Mutating a minibinder against a DUF3788 domain-containing protein

The target is a DUF3788 domain-containing protein from Enterococcus.

Target sequence: MDTNWQEKFSIDNQPTLEQMKKFGADTYFERLLDYLSEEYQPKFSIEYSKEKGKFGGWHLKAKRYGGNFGTIYFREGSVRMMVVVSDLFEEELSESIPLMSEQVQKTFNESKPVMGGYWFIVDANSEQAFEDLQYLIALRVRKLRKK

Starting binder sequence: NVELSDDQKAAIKAMVAQFRDPSLPPVEFSPRNLTKDEVKEILKELAKALPDYKDLFDHAEDFTKNYLDEGGKITLQDVNDFVKLVRKMDEENQ

Here is the predicted structure of the unmutated complex.
């Protein structure tokens, strides 16, 4: 059943993590949440955006090591995660890109770094996309931990 | 908070105008490196002007704080490049 995320959870109706898991039961959300929790033990922040578009509504930020290392957005039938990878890893990233999903390859090959980073938004809609996210997050976290 | 100059306010208006109408001609921006406080304030004003994308500008504020603390450099043109990236992301993630 198609359910608009923003209609179900308005600004006055903040979802809990359990409600997020229920909404995303047919997506990679719970696997992603478990991976992040086990690997990085972040603090999660549930925040709201008033936009009507794809980045609108309640979203989940993962924070540790002095920064936000990823933001999870909900949509019908999938979740998307934004991960910003420092351009200091450009060479290493370029060597791995051919092994990644088409969506990640397209982002890297069709963009240049902006304000010091590559701005990935990955739709976690396949095992490959989930593995891509694990790699990108590791690079983001490695940069943050080197401080 | 830092008070933005008239030139910086004009640049923000130009970025928002070009976001809304990409057929407008490019505008040259000052090549001066922005301070961390200036970048923060500019991104906040962009988030106010383009509220549908506030989360992206907030994320940029967080990321650029670390980048600038490590000696990174950001000009108004770099900020405009990010505004263009926001538009591109929106078009690709319909």
């Amino acid at each position: 059943m198609d359910t608009n995320w923003q209609e179900k959870f308005s600004i006055d109706n903040q979802p809990t993590l359990e409600q997020m898991k229920k909404f995303g039961a047919d997506t990679y959300f719970e696997r992603l949440l478990d991976y992040l929790s086990e690997e990085y033990q972040p603090k999660f922040s549930i925040e709201y955006s008033k936009e009507k578009g794809k980045f609108g509504g309640w979203h989940l930020k993962a924070k540790r090591y002095g920064g936000n290392f990823g933001t999870i957005y909900f949509r019908e039938g999938s979740v998307r995660m934004m991960v910003v990878v420092s351009d200091l890893f450009e060479e290493e990233l370029s060597e791995s890109i051919p092994l990644m999903s088409e969506q990640v390859q397209k982002t890297f090959n069709e963009s240049k770094p902006v304000m010091g980073g590559y701005w990935f938004i990955v739709d976690a809609n396949s095992e490959q996309a989930f593995e891509d996210l694990q790699y990108l997050i590791a690079l983001r976290v490695r940069k943050l931990r080197k401080k | 908070n830092v008070e933005l100059s008239d030139d910086q306010k004009a640049a923000i208006k130009a970025m928002v105008a070009q976001f809304r109408d990409p057929s407008l001609p490019p505008v040259e921006f000052s090549p001066r490196n922005l301070t961390k406080d200036e970048v923060k304030e500019i991104l906040k004003e962009l988030a106010k002007a383009l509220p549908d994308y506030k989360d992206l500008f907030d994320h940029a504020e967080d990321f650029t704080k670390n980048y600038l603390d490590e000696g990174g450099k950001i000009t108004l043109q770099d900020v405009n490049d990010f505004v263009k990236l926001v538009r591109k992301m929106d078009e690709e993630n319909q």

All structures and binding effects described here are computed, and only experiments could confirm them.

Q: What does Val79Trp, in helix 4 of the binder, do?

A: Predicted affinity decreases, so the starting design remains the parent sequence. Val79 rests against the target's Met115, and the much larger tryptophan reaches no additional partner. Elsewhere, binder His59 gains a hydrogen bond to target Thr71 but loses contact with Val84, and binder Ala60 parts from target Trp119. The bulky ring may disturb the seating of helix 3.

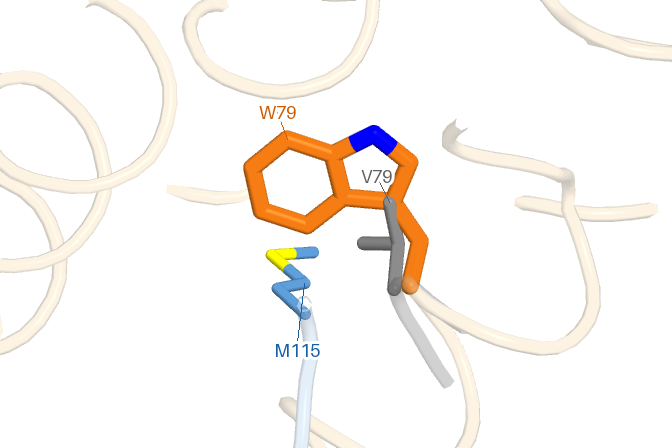
Val79Trp beside target Met115, with the old side chain in gray, the new one in orange and the target in blue. These views use one predicted model apiece and draw its polar contacts as dashes; some don't hold up in repeat predictions, and the text doesn't count them.

Q: How does Asn93Asp, near the binder's C-terminus, fare?

A: It is predicted to be tolerated, with no clear gain, and is not kept. Asn93 lies against target Lys54. Aspartate retains that contact, adds a hydrogen bond to the lysine's backbone, touches Gly53 and forms a salt bridge with Arg80. It also brings its negative charge close to the target's Glu51, so attraction and repulsion may roughly cancel.

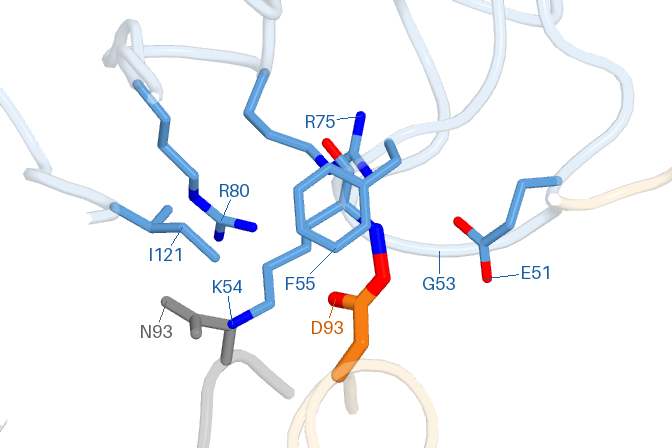
Asn93Asp with nearby target residues, including Glu51, Gly53, Lys54 and Arg80.

Q: What is the effect of Asp78Leu in helix 4?

A: The mutation is predicted to be damaging, and Asp78 stays. Both side chains only graze the target's Val114 and Met115, so the contacts do not explain the loss. A hydrophobic side chain near a hydrophobic patch does not necessarily reach it.

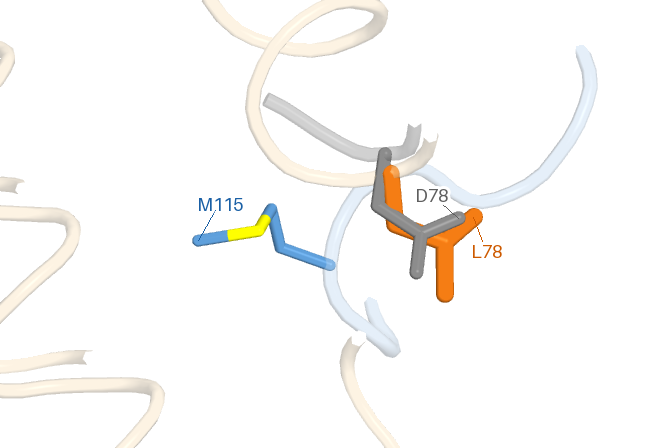
Asp78Leu shown with target Met115.

Q: What happens with His59Pro in helix 3?

A: Predicted affinity falls, leaving the parent sequence unchanged. The binder's His59 sits against the target's Met82, Val84 and Trp119, whereas proline makes only glancing contact with Asn68 and Trp119. Losing the histidine ring probably leaves this nonpolar surface poorly covered. Proline also lacks the backbone amide hydrogen used in helical hydrogen bonding and may distort the helix.

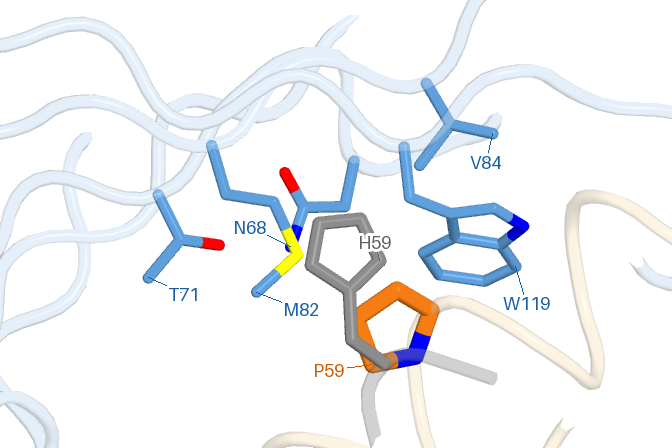
His59Pro among target Asn68, Thr71, Met82, Val84 and Trp119.

Q: How does the helix 3 mutant Glu70Asp compare with the parent sequence?

A: Predicted affinity increases, and this mutant becomes the parent sequence. Glu70 forms a salt bridge with target Lys143. Aspartate, shorter by one methylene group, preserves the bridge and also nestles against the lysine, while binder Asn93 gains contact with target Phe55. Since the charge is unchanged, a more compact fit is a plausible explanation.

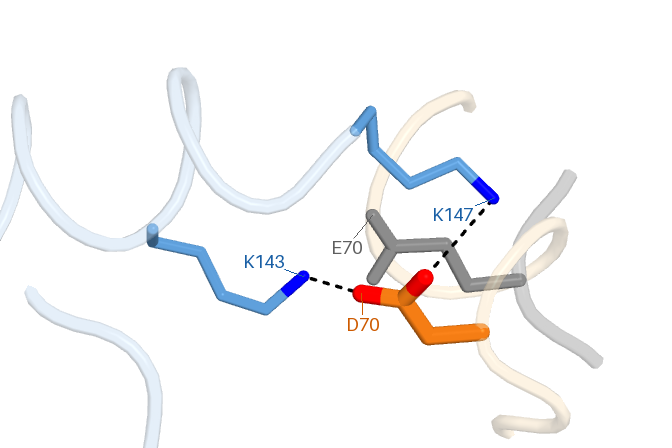
Glu70Asp near target Lys143 and Lys147.

Q: What comes of Asp55His, also in helix 3?

A: It is predicted to be advantageous and is carried forward alongside Asp70. In the parent sequence, Asp55 hydrogen-bonds to the target's Ser49 and Tyr73 and touches the target's His59. Histidine preserves these interactions and adds close contact with Ser49, Phe55 and Tyr73. Its ring is both polar and aromatic, which likely suits a site that offers hydroxyl groups and aromatic surfaces together. The gain comes even though binder Asn93 loses its contact with target Phe55 and a hydrogen bond to Arg80.

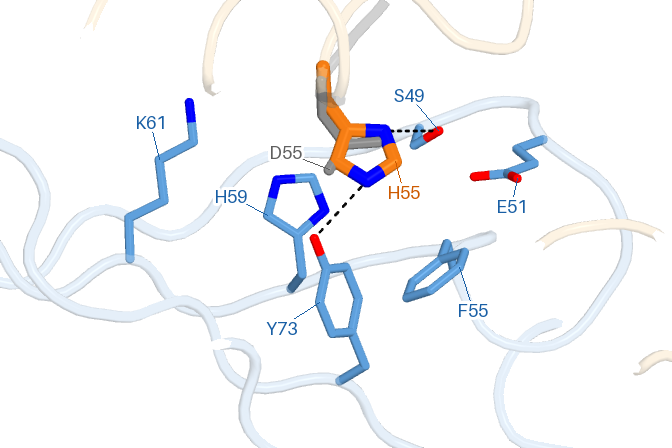
Asp55His with target Ser49, Glu51, Phe55, His59, Lys61 and Tyr73.

Q: How does the binder respond to Thr64Met in helix 3?

A: Its predicted affinity decreases, so Thr64 is retained. Either residue touches target Met115, and the longer methionine finds no new partner. Binder Asp52 picks up a contact with target Lys50, but binder His55 loses its contact with target Phe55. The extra length may shift the interface unfavorably, though the contacts leave the cause uncertain.

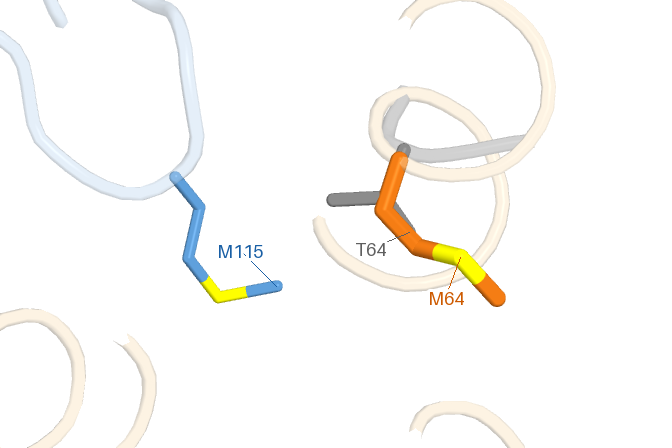
Thr64Met next to target Met115.

Q: What does Glu92Gln, toward the end of helix 4, do?

A: Predicted affinity is essentially unchanged, and the parent sequence keeps Glu92. The glutamate forms a salt bridge with target Lys54, which neutral glutamine merely brushes. Meanwhile, binder Asp52 meets target Lys50 and binder Phe63 meets target Val85. Either the bridge contributes little, as is common for charge pairs exposed to water, or the new contacts make up for it.

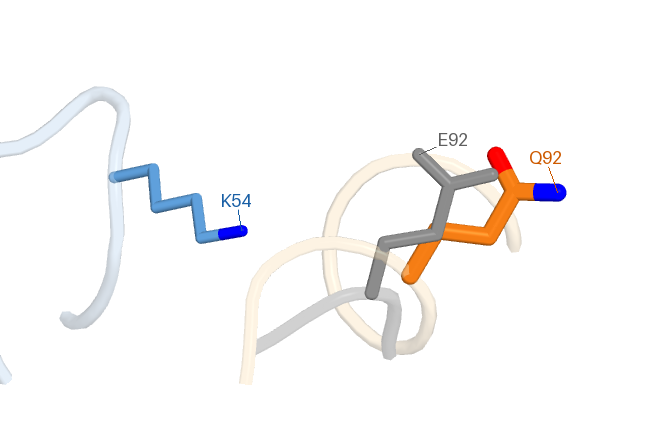
Glu92Gln shown with target Lys54.

Q: What is the result of Phe63Leu in helix 3?

A: It is predicted to be severely damaging and is dropped. Phe63 spreads its ring across the target's Val84, Ser86, Gly116, Gly117 and Arg140. Leucine holds on to Val84 and reaches Trp119 but gives up the rest, and binder Met89 also loses touch with target Met82. Glycines leave the backbone exposed, and a broad, flat ring can probably cover that surface far better than a smaller, branched side chain.

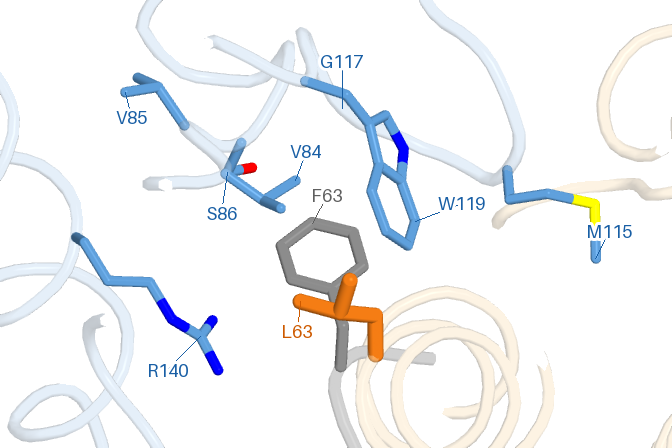
Phe63Leu amid target residues including Val84, Ser86, Gly117, Trp119 and Arg140.

Q: How does Phe82Val in helix 4 turn out?

A: Predicted affinity goes down, and Phe82 stays. Phenylalanine lies against the target's Val114, Met115 and Trp119, while valine falls short of the tryptophan. Binder Leu43 also separates from target Met115, and binder His59 from target Asn68 and Val84. New hydrogen bonds link binder His55, His59 and Asn93 to target Glu51, Thr71 and the Lys54 backbone, respectively, but apparently cannot replace the lost packing.

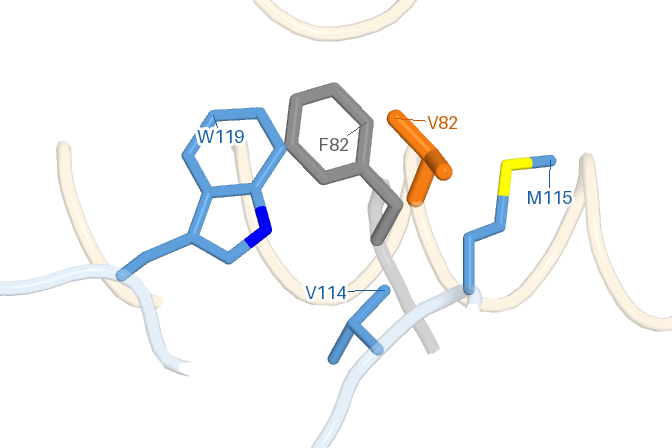
Phe82Val with target Val114, Met115 and Trp119.

Q: What about Met89Tyr, further along helix 4?

A: This mutation is predicted to be advantageous and joins His55 and Asp70 in the parent sequence. Met89 touches the target's Phe55, Met82, Trp119 and Ile121, and tyrosine keeps all but Trp119. Elsewhere, binder Asp52 and Phe63 gain contact with target Lys50 and Val85, respectively, and binder His55 hydrogen-bonds to target Glu51, although Asp70 loses its salt bridge to target Lys143. Tyrosine adds no partner of its own, so the benefit may come from a rigid ring fitting this hydrophobic patch well, or from the adjustments elsewhere.

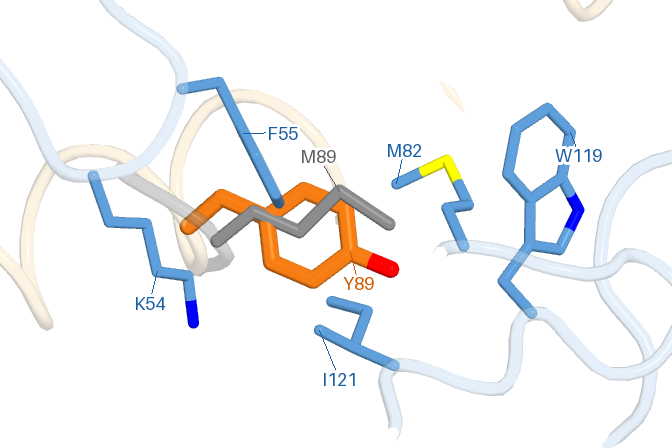
Met89Tyr among target Lys54, Phe55, Met82, Trp119 and Ile121.

Q: What is the effect of Tyr53Lys, in the loop before helix 3?

A: The mutant is about level with the parent sequence in predicted affinity and is not adopted. Tyr53 leans on target Glu51, and lysine keeps that contact while adding a salt bridge. Binder Asp70 switches its own salt bridge from target Lys147 to Lys143, and binder Tyr67 loses contact with target Leu88. The new charge pair may do little more than repay the cost of ordering and desolvating a flexible lysine.

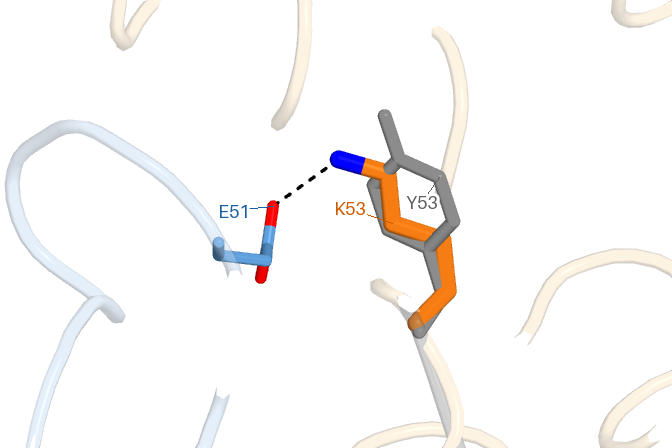
Tyr53Lys beside target Glu51.

Q: How does Asp70Pro in helix 3 fare?

A: It is predicted to be tolerated, without enough change to displace Asp70. In this parent sequence, the aspartate touches target Lys143 and forms a salt bridge with Lys147. Proline simply rests against Lys147, while binder Asn66 gains hydrogen bonds with target Lys143 that may compensate. Together with Glu70Asp, this suggests that compactness matters more here than charge. The position is also near the end of the helix, where proline may have less structure to disrupt.

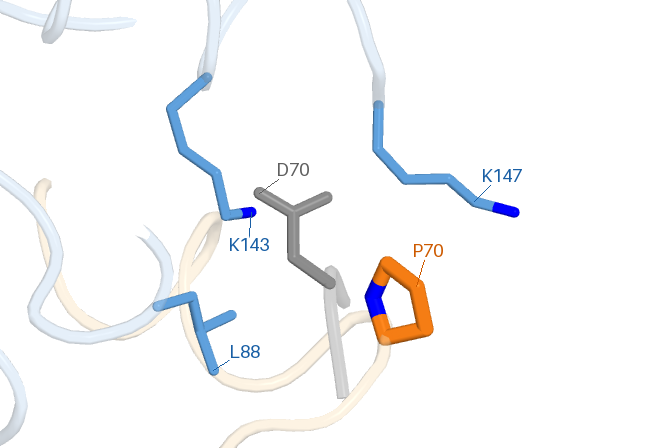
Asp70Pro with target Leu88, Lys143 and Lys147.

Q: What does Phe63Leu do now that the parent sequence carries Tyr89?

A: Predicted affinity again decreases sharply, and Phe63 is retained. Here the ring contacts the target's Val84, Val85, Ser86, Gly116, Gly117 and Arg140, whereas leucine reaches only Val84, Gly116 and Trp119. Binder His55 also loses its hydrogen bond to target Glu51, and binder Asp62 no longer sits snugly against target Gly67 and Asn68. A large loss in both backgrounds supports the idea that this ring anchors helix 3.

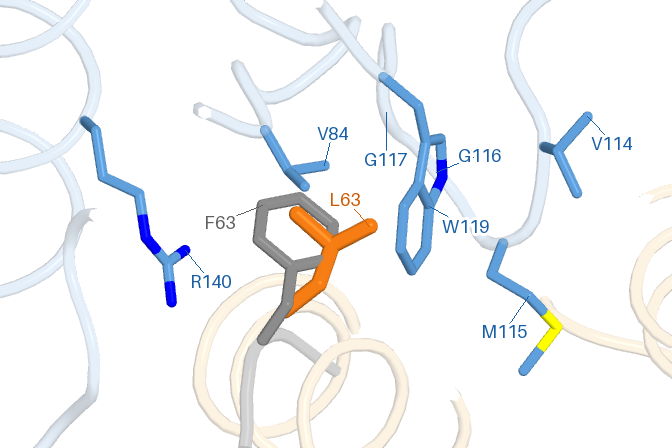
Phe63Leu with target residues including Val84, Gly116, Gly117, Trp119 and Arg140.

Q: What happens with Tyr67Ser, one turn along helix 3?

A: The mutation is predicted to be tolerated, and the parent sequence stays as it is. Tyr67 hydrogen-bonds to target Asp87 and lies against Asp87, Leu88 and Gly116, while serine only skims Lys143. Binder Asp70 trades its contact with target Lys143 and its bridge to Lys147 for a bridge to Lys143, and binder Val79 leaves target Met115. New hydrogen bonds, from binder Asn66 to target Lys143 and from binder Tyr89 to the backbone of target Trp119, may offset these losses. A well-connected side chain can still be replaceable.

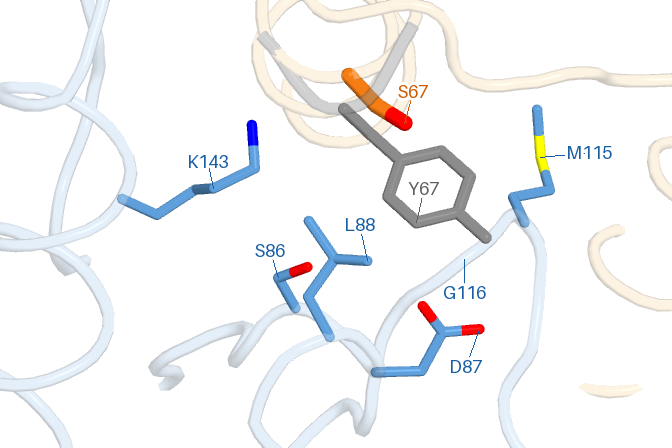
Tyr67Ser near target residues including Asp87, Leu88, Gly116 and Lys143.

The best design overall combines Asp55His, Glu70Asp and Met89Tyr. Its predicted binding is far better than that of the starting design, and its interface is modelled with confidence.

Final binder sequence: NVELSDDQKAAIKAMVAQFRDPSLPPVEFSPRNLTKDEVKEILKELAKALPDYKHLFDHAEDFTKNYLDDGGKITLQDVNDFVKLVRKYDEENQ

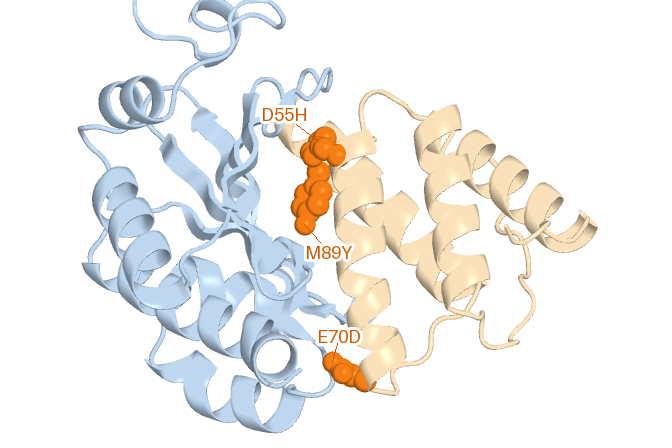
The final complex, with the target in pale blue, the binder in pale orange and the side chains changed by Asp55His, Glu70Asp and Met89Tyr as orange spheres.

Q: What does this target want from a binder?

A: The predictions favor rings on helices 3 and 4 that cover the target's largely nonpolar surface around Phe55, Met82, Val84, Val114 to Gly117, Trp119 and Ile121. On the binder, Phe63 matters most among the positions tested, supported by His59 and Phe82. Position 89 does better with tyrosine than methionine, and position 55 with a histidine that combines hydrogen bonding and ring contact. Position 70, facing the target's Lys143 and Lys147, appears to suit a compact residue that need not be charged.

The predictions argue against shrinking the binder's Phe63 or Phe82, putting proline at 59 or leucine at 78, and adding bulk at 64 or 79, where threonine and valine already reach target Met115. Binder positions 53, 67, 92 and 93 accept the mutations tried, and adding or removing a peripheral salt bridge makes little difference to predicted affinity.